Replacing residues in an antibody against a Macrococcus glutaredoxin family protein

The surface this antibody covers is mostly loops and adjoining helices, offering exposed hydrophobic side chains, charged groups and backbone atoms free to hydrogen bond. The target is a glutaredoxin family protein from Macrococcus, and the binder is an antibody Fv. Every structure and every effect on binding here is computed, and none is measured.

Target: MTNKLPILFTTKSCTQCQALKAQLALNNIEVEIVDAEEHPIKAAEYEVGFKVPHLVAENGDRFIGGGEGMRYISEKLGGKR

Starting design: VH: QVQLQESGGDLVKPGGSLRLSCAASGFTFDKYIMNWVRQAPGKGLEWLSSIWPAGGLTNYADSVKGRFTISRDNAKNSLYLQMNSLRAEDTAVYYCARILGEDADSAAFDYWGQGTLVTVSS VL: QSALTQPPSASGSPGQSVTISCTGTSSDFRAFFGFSWYQQHPGKAPKLMIYEDSKRPSGVPDRFSGSKSGNTASLTVSGLQAEDEADYFCSSDNGVTPAVFGGGTKLTVL

Backbone model:
């Protein structure tokens, strides 16, 4: 297996998730988006417990919540500066 | 005004079953992860289960996994806990609780019901 | 899992300050959203007093304050009043479950 995309777990009702998706798109950061309630087995496998947005980075690091999602973006872009 | 009201607590024999309900009002119920928490008489609090807003993902504490089932009916603003294979150690007050803020980065429970007593005894 | 350890009791006289501690003792302890504190009077539901280590919900008096240092959270109740006599529970998440609770501290106002 080769390089994995980060995975962003979301739900339909999650306002913070929509904001994070928009920021990821604006910054050209590609992620795999998974609805945690439509894919509960995958959500459980990645230990998505009680909060979305829930981002699992390429290295397995977890960014749980809207603020953490924005921090992921900042760290990703900081490597380019 | 946020309100949560549990019902369905009763005296049951070991091995029995019981279904608890929690009626919610005063907030957009279908945007919140809902939870059950119990407290044995004179003891501390134990988180039992969570259910996600659309009901698609559930989580359980090891102590109840396989015996208890959380569910919700968003049309009725209601949360449920089906309890099977009840044991003496399940004797407790059972609370429904809401996680703080639908857009907050928090794990706190900001609203609790008043609880319903389940007694499991011969 | 991760245990949260609280002293079983604490006491103080009216007008004094009391601090209750709560320590995450496991080697892999991590709270993603900080510590919370709940007050519980006999026969009543828990009431949220502090969340995210130090934030107070609306309606909680400012004589209740919270802090954290390392894996230890502290709840300080200043200007003790008779109605502060209650059980106090700390809580944290572990990223997967929203709440692991401490064993509780009975606060007595002498």
């Amino acid at each position: 297996m080769t390089n994995k995309l980060p995975i962003l777990f979301t739900t339909k009702s999650c306002t913070q998730c929509q904001a994070l998706k928009a920021q990821l798109a604006l910054n050209n950061i590609e992620v795999e988006i998974v609805d945690a309630e439509e894919h509960p087995i995958k959500a459980a496998e990645y230990e998505v417990g009680f909060k979305v947005p829930h981002l699992v980075a390429e290295n397995g690091d977890r960014f749980i919540g809207g603020g953490e999602g924005m921090r992921y973006i900042s760290e990703k872009l900081g490597g380019k500066r | 005004q946020v309100q949560l009201q549990e019902s369905g607590g009763d005296l049951v024999k070991p091995g029995g079953s019981l279904r608890l309900s929690c009626a919610a009002s005063g907030f957009t119920f279908d945007k919140y992860i809902m939870n059950w928490v119990r407290q044995a008489p004179g003891k501390g609090l134990e988180w039992l289960s969570s259910i996600w807003p659309a009901g698609g993902l559930t989580n359980y504490a090891d102590s109840v996994k396989g015996r208890f089932t959380i569910s919700r009916d968003n049309a009725k603003n209601s949360l449920y806990l089906q309890m099977n294979s009840l044991r003496a150690e399940d004797t407790a007050v059972y609370y429904c609780a809401r996680i703080l803020g639908e857009d907050a980065d928090s794990a706190a429970f900001d609203y609790w019901g008043q609880g319903t007593l389940v007694t499991v005894s011969s | 899992q991760s245990a949260l350890t609280q002293p079983p009791s604490a006491s103080g006289s009216p007008g004094q300050s009391v601090t209750i501690s709560c320590t995450g003792t496991s080697s892999d302890f991590r709270a993603f959203f900080g510590f919370s504190w709940y007050q519980q009077h006999p026969g009543k539901a828990p009431k949220l007093m502090i969340y995210e280590d130090s934030k107070r919900p609306s309606g909680v008096p400012d004589r209740f304050s919270g802090s954290k240092s390392g894996n230890t959270a502290s709840l300080t109740v200043s200007g003790l009043q008779a109605e502060d006599e209650a059980d106090y529970f700390c809580s944290s998440d572990n990223g997967v479950t929203p709440a692991v609770f401490g064993g509780g501290t009975k606060l007595t106002v002498l």

Antibody residues carry H: for the heavy chain or L: for the light chain, numbered sequentially along each, and target residues have no prefix. Each design is built on and compared with the best so far, called the working design.

1. H:Ala54 to Ser changes a residue whose backbone hydrogen bonds to Glu37. L:Val96 to Arg and L:Thr97 to Glu change two that graze Phe50. With these replacements, the binder is predicted to hold the target more firmly, and this becomes the working design. H:Ser54 keeps the backbone bond and adds one through its hydroxyl, a natural partner for a carboxylate. That may explain the gain, since the new light-chain residues still only brush the target.

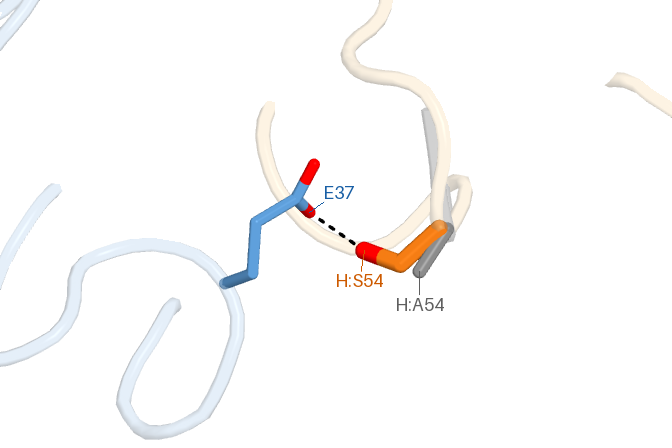
H:Ala54 to Ser beside Glu37, with the old binder laid onto the new pose, the old side chain gray, the new one orange and target residues blue. Throughout, dashed lines are the polar contacts of just the one model drawn; the description keeps to bonds found in a majority of the models.

2. The replacements are H:Pro53 to Tyr, H:Asp105 to Arg and L:Pro98 to Gly. The old residues respectively rest on Glu37, hydrogen bond to Gln16 and lie against Phe50. Swapping these in is expected to leave a much weaker binder, so they are discarded. The pose shifts: H:Tyr53 reaches Thr11, but H:Arg105 loses the Gln16 bond and L:Gly98 hardly meets Phe50. A positive charge near Lys51 is one plausible cost.

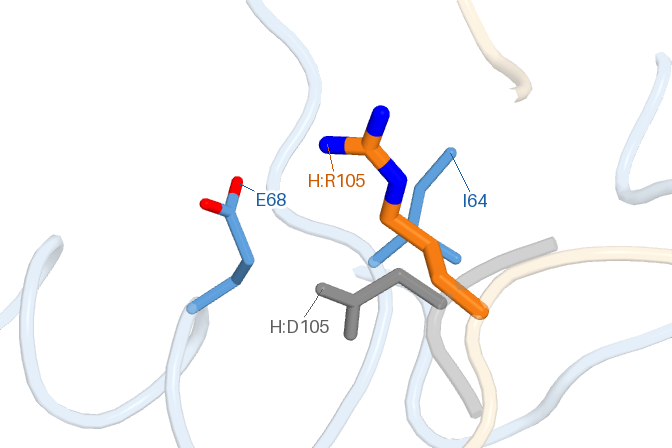
H:Asp105 to Arg with Ile64 and Glu68, the old binder laid onto the new pose.

3. H:Trp52 to His shrinks a ring that spreads over Thr11, Ala36, Glu37 and Gly49 through Val52. Alongside come H:Ile99 to Leu, against Phe50, and H:Ala104 to Ser, skimming Gln16. The variant is a better predicted binder and becomes the working design. H:His52 retains Glu37, Phe50 and a hydrogen bond to the Gly49 backbone, H:Leu99 stays on Phe50, and the H:Ser104 backbone bonds to Lys51. The smaller ring may let its loop settle, as the H:Gly55 and H:Gly56 backbones now bond to Glu37.

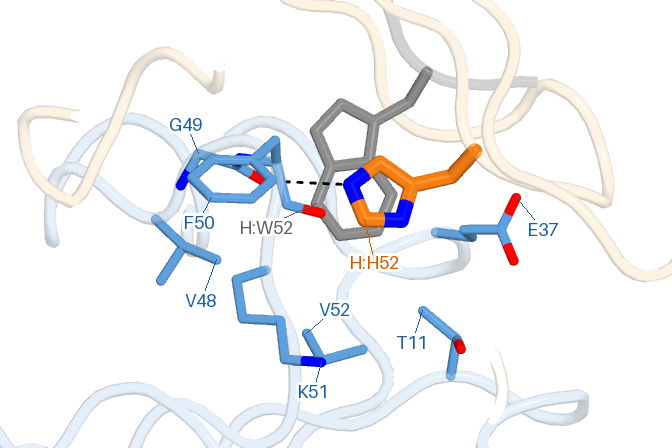
H:Trp52 to His among Thr11, Glu37 and Val48 through Val52.

4. H:Ser50 to Pro, H:Leu99 to Ile and L:Asp93 to Phe all border Phe50, which the serine grazes and the other two press against. This variant is dropped, with far worse computed binding. H:Pro50 and L:Phe93 both contact Phe50, the latter also reaching Ile64, but the pose moves and H:His52 loses its hold on Glu37, Gly49 and Phe50. Extra bulk around the ring probably displaces the existing fit.

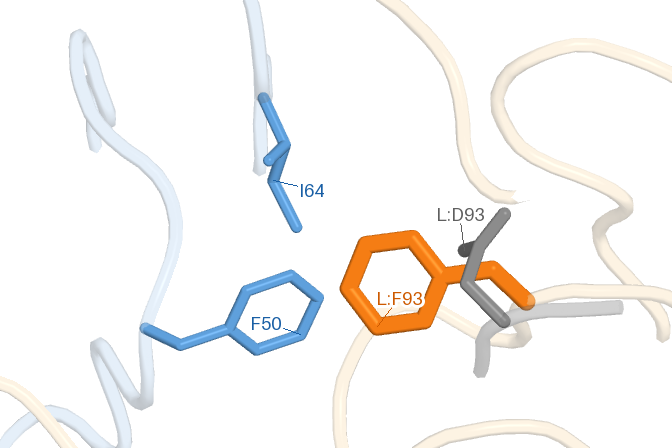
L:Asp93 to Phe beside Phe50 and Ile64.

5. H:Gly55 to Arg alters a backbone partner of Glu37, and H:Leu99 to Ile a neighbor of Phe50. L:Phe33 to Ile replaces a ring spanning Phe50, Lys51, Ile64 and Gly65. Per the model, the set probably lowers affinity sharply, and it is set aside. H:Arg55 and H:Ile99 preserve their contacts, but L:Ile33 reaches only Lys51, and H:Ser54 loses a bond to Glu37. Isoleucine seems too short to bridge the patch the ring covered.

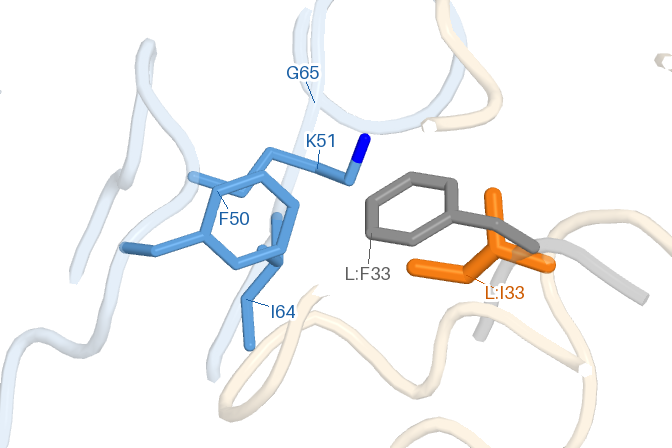
L:Phe33 to Ile with Phe50, Lys51, Ile64 and Gly65.

6. H:Gly55 to His comes with H:Asp105 to Thr and L:Arg30 to Trp. The glycine bonds to Glu37 and the arginine pairs with Glu68, while the aspartate pairs with Lys51 and hydrogen bonds to Gln16 and the Gly66 and Gly67 backbones. Following these changes, the binder is expected to bind far less tightly, and the working design stands. No reliable pose emerges. Removing charges that complement the target is a likely contributor.

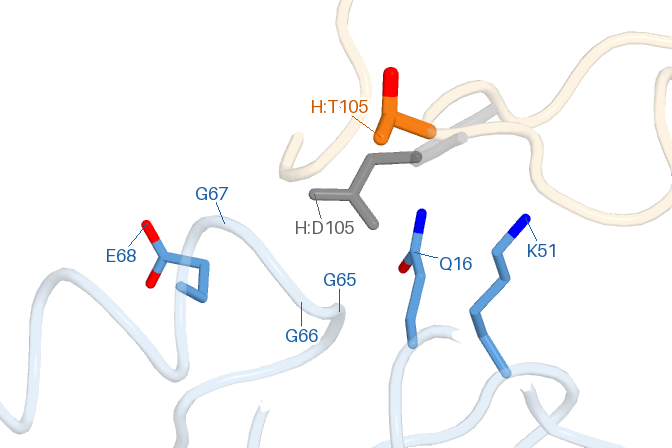
H:Asp105 to Thr with Gln16, Lys51 and Gly65 through Glu68.

7. H:Ile33 to Val and H:Ser50 to Ala trim residues at the edge of Phe50, and H:Ser104 to Tyr enlarges one whose backbone bonds to Lys51. With these, the modelled binder holds the target much less firmly and is not kept. Its placement is uncertain, so no new contacts can be read. The tyrosine may be too large for a position so close to the target.

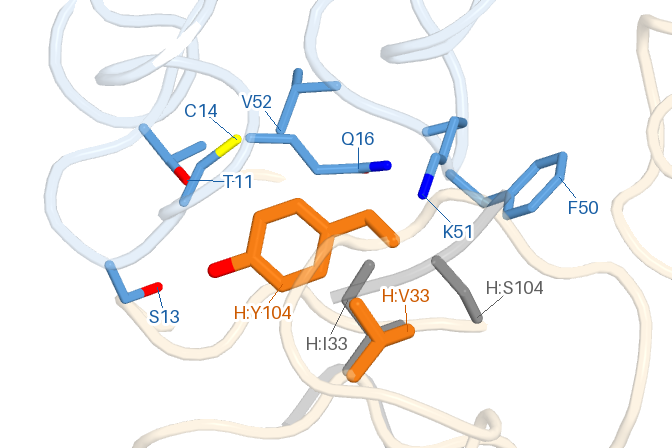
H:Ser104 to Tyr and H:Ile33 to Val laid onto the earlier pose, with Gln16, Phe50, Lys51 and Val52.

8. H:Gly101 to Ser and H:Glu102 to Asp change residues with no lasting target contact, while H:Ala107 to Val changes one lying on Phe50. Swapping these in yields a stronger predicted binder, the new working design. H:Asp102 now brushes Ser13 through Gln16, and H:Val107 remains on Phe50. Valine may fill that space more snugly, but the contacts do not clearly explain the gain, and H:His52 even loses its Gly49 bond and its packing on Phe50.

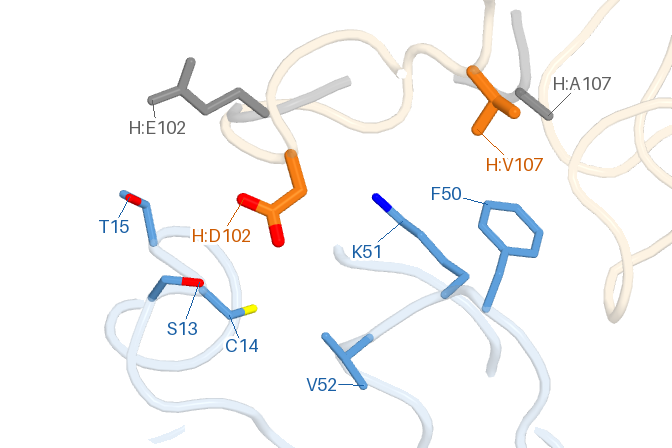
H:Glu102 to Asp and H:Ala107 to Val with Ser13 through Thr15 and Phe50 through Val52.

9. H:Leu57 to Val shortens a side chain resting on Ala36 and Glu37. L:Arg96 to Met and L:Pro98 to Tyr alter residues that meet Phe50, through a backbone hydrogen bond and through packing respectively. The variant is a far worse predicted binder and is rejected. It finds no dependable pose, perhaps because tyrosine crowds Phe50 where the compact proline fitted.

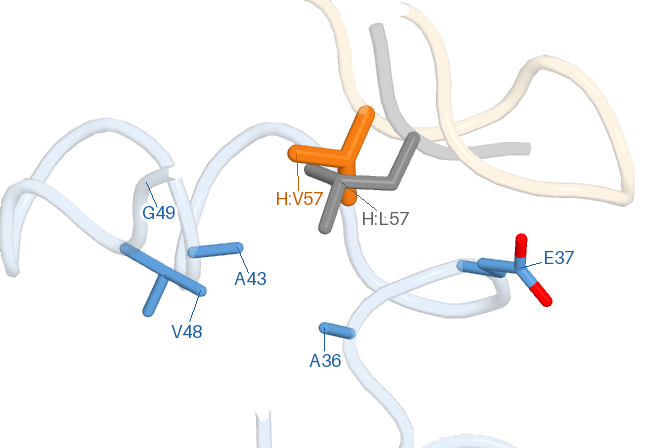
H:Leu57 to Val with Ala36, Glu37, Ala43, Val48 and Gly49.

10. The replacements are H:Gly56 to Arg, at a backbone bond to Glu37, H:Asp102 to Tyr, skimming Ser13 through Gln16, and L:Phe32 to Asn, on Ile64. The computed result is about even, with no gain and no loss, so the working design stays. H:Arg56 forms a salt bridge with Glu38, while H:Tyr102 and L:Asn32 only graze the target. The new charge pair may be offset by losing the ring on Ile64 and the salt bridge from H:Asp105 to Lys51.

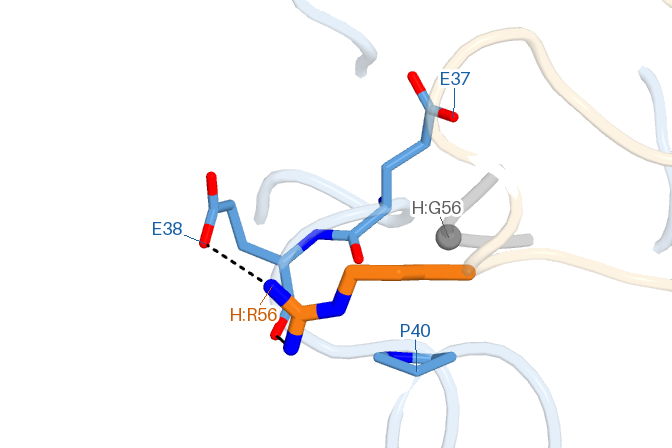
H:Gly56 to Arg beside Glu37, Glu38 and Pro40.

11. H:Pro53 to Phe, H:Leu99 to His and H:Ser104 to Arg change residues that meet Ser13, Phe50 and Lys51 respectively. Per the model, affinity probably falls steeply, and none is retained. H:Phe53 and H:Arg104 keep the old contacts, but H:His99 scarcely reaches Phe50. Losing a hydrophobic partner for that ring could be costly, as could placing arginine near Lys51.

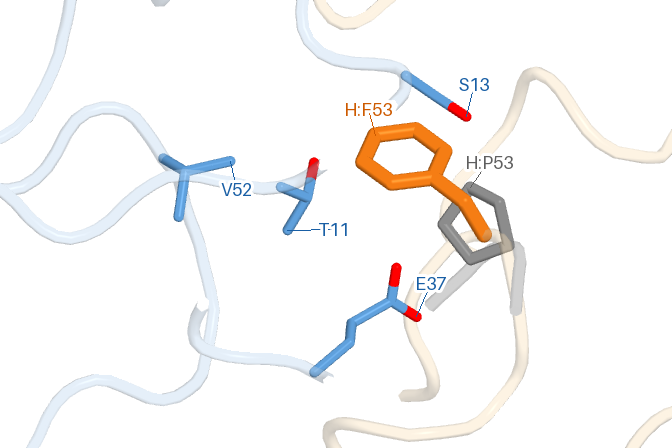
H:Pro53 to Phe with Thr11, Ser13, Glu37 and Val52.

12. H:Ser104 to Tyr, at the backbone bond to Lys51, joins L:Phe32 to Glu, on Ile64, and L:Pro98 to Met, on Phe50. Following these, the binder is predicted to bind much less tightly and is abandoned. No trustworthy pose is found, as with the same tyrosine in design 7. Bulk there is again suspect, though glutamate is also a poor chemical match for Ile64.

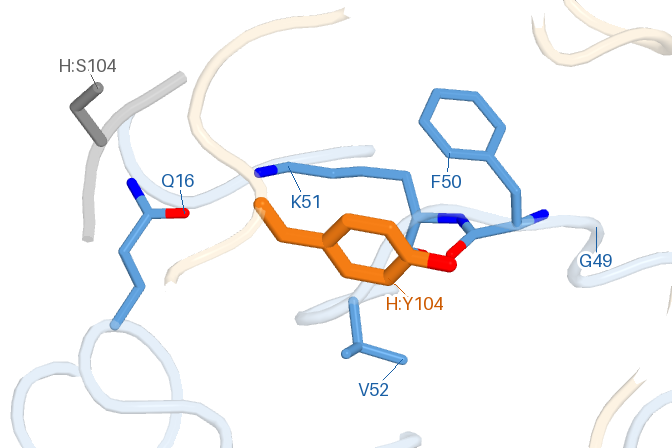
H:Ser104 to Tyr laid onto the earlier pose, with Gln16 and Gly49 through Val52.

13. H:Pro53 to His, H:Gly55 to His and L:Pro98 to Asn replace residues touching Ser13, Glu37 and Phe50 respectively. With them, the predicted hold on the target is far weaker, leaving the working design unchanged. The binder cannot be placed with confidence. Proline restricts a backbone and glycine permits unusual turns, so these replacements may disturb the shapes of the binding loops.

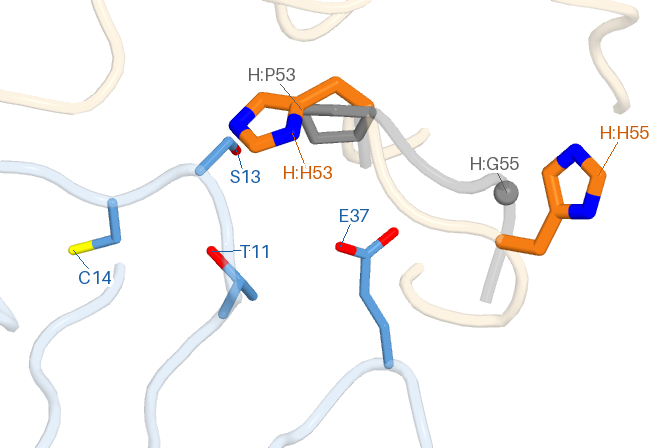
H:Pro53 to His and H:Gly55 to His laid onto the earlier pose, with Thr11, Ser13, Cys14 and Glu37.

14. H:Gly55 to Met and L:Arg96 to Lys alter backbone partners of Glu37 and Phe50, and H:Asp102 to Arg a residue brushing Ser13 through Gln16. Swapping these in is expected to leave a much weaker binder, and they are discarded. H:Arg102 bonds to Ser13 and Lys51, and L:Lys96 pairs with Glu47. However, H:Met55 drifts off the target, and H:His52 and H:Ser54 lose contacts with Glu37, which likely outweighs the additions.

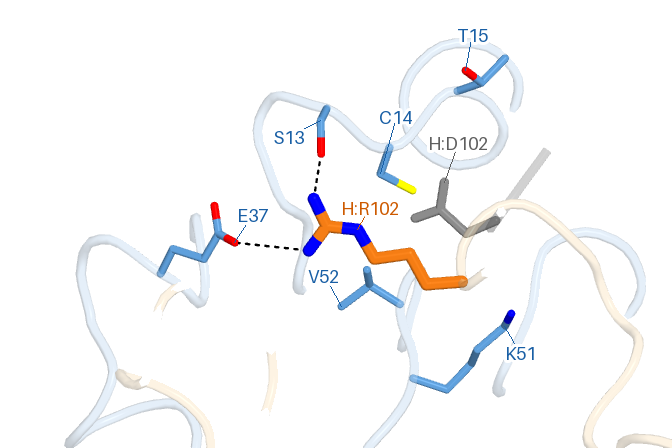
H:Asp102 to Arg with Ser13 through Thr15, Glu37, Lys51 and Val52.

15. H:Leu99 to Gln changes a residue lying on Phe50. H:Asp102 to Tyr and L:Gly95 to Glu change light contacts, with Ser13 through Gln16 and with Val48, Phe50 and Ile64 respectively. The variant is a far worse predicted binder and is not adopted. H:Gln99 bonds to the Phe50 backbone, H:Tyr102 bonds to Thr11, and L:Glu95 pairs with Arg62. These polar gains apparently cannot repay the loss of leucine against Phe50 and of the H:Asp105 salt bridge to Lys51.

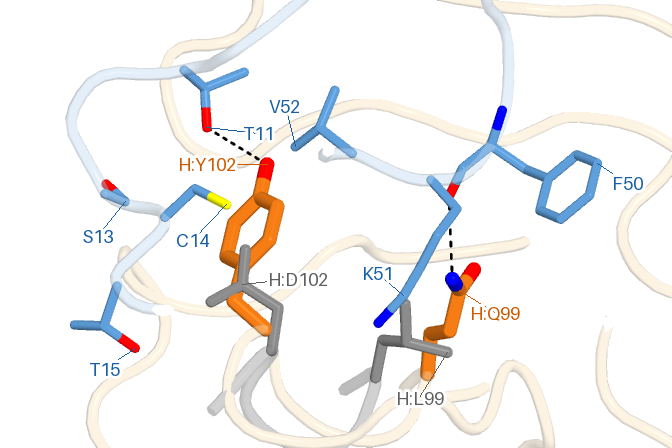
H:Asp102 to Tyr and H:Leu99 to Gln with Thr11, Ser13 through Thr15 and Phe50 through Val52.

The best overall is design 8, which also carries the replacements from designs 1 and 3. Its modelled interface is confident, and it is predicted to bind far better than the start.

Final design: VH: QVQLQESGGDLVKPGGSLRLSCAASGFTFDKYIMNWVRQAPGKGLEWLSSIHPSGGLTNYADSVKGRFTISRDNAKNSLYLQMNSLRAEDTAVYYCARLLSDDSDSVAFDYWGQGTLVTVSS VL: QSALTQPPSASGSPGQSVTISCTGTSSDFRAFFGFSWYQQHPGKAPKLMIYEDSKRPSGVPDRFSGSKSGNTASLTVSGLQAEDEADYFCSSDNGREPAVFGGGTKLTVL

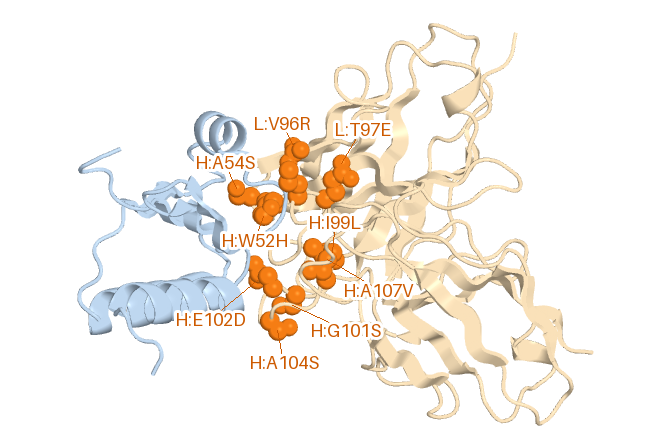
The final complex, with the target pale blue, the binder pale orange and side chains that differ from the start as orange spheres.

Since replacements came in groups, what this target wants at any one position remains an inference. The predictions favor a close, largely hydrophobic fit around Phe50 from H:Leu99, H:Val107 and L:Pro98, with an aromatic L:Phe33 across Lys51, Ile64 and Gly65. At Glu37 they favor a compact loop of hydrogen-bond donors, with H:Ser54 and H:Gly55 supported by H:His52 and H:Pro53. They also favor a small residue at H:104 and aspartate at H:105, to meet Lys51, Gln16 and the Gly66 and Gly67 backbones.

The predictions argue against extra rings crowding Phe50, polar residues at H:99, bulk at H:55 or H:104, and replacing H:Pro53 or L:Pro98. New salt bridges to Glu38, Glu47 or Arg62 bring no predicted gain in designs that give up central contacts.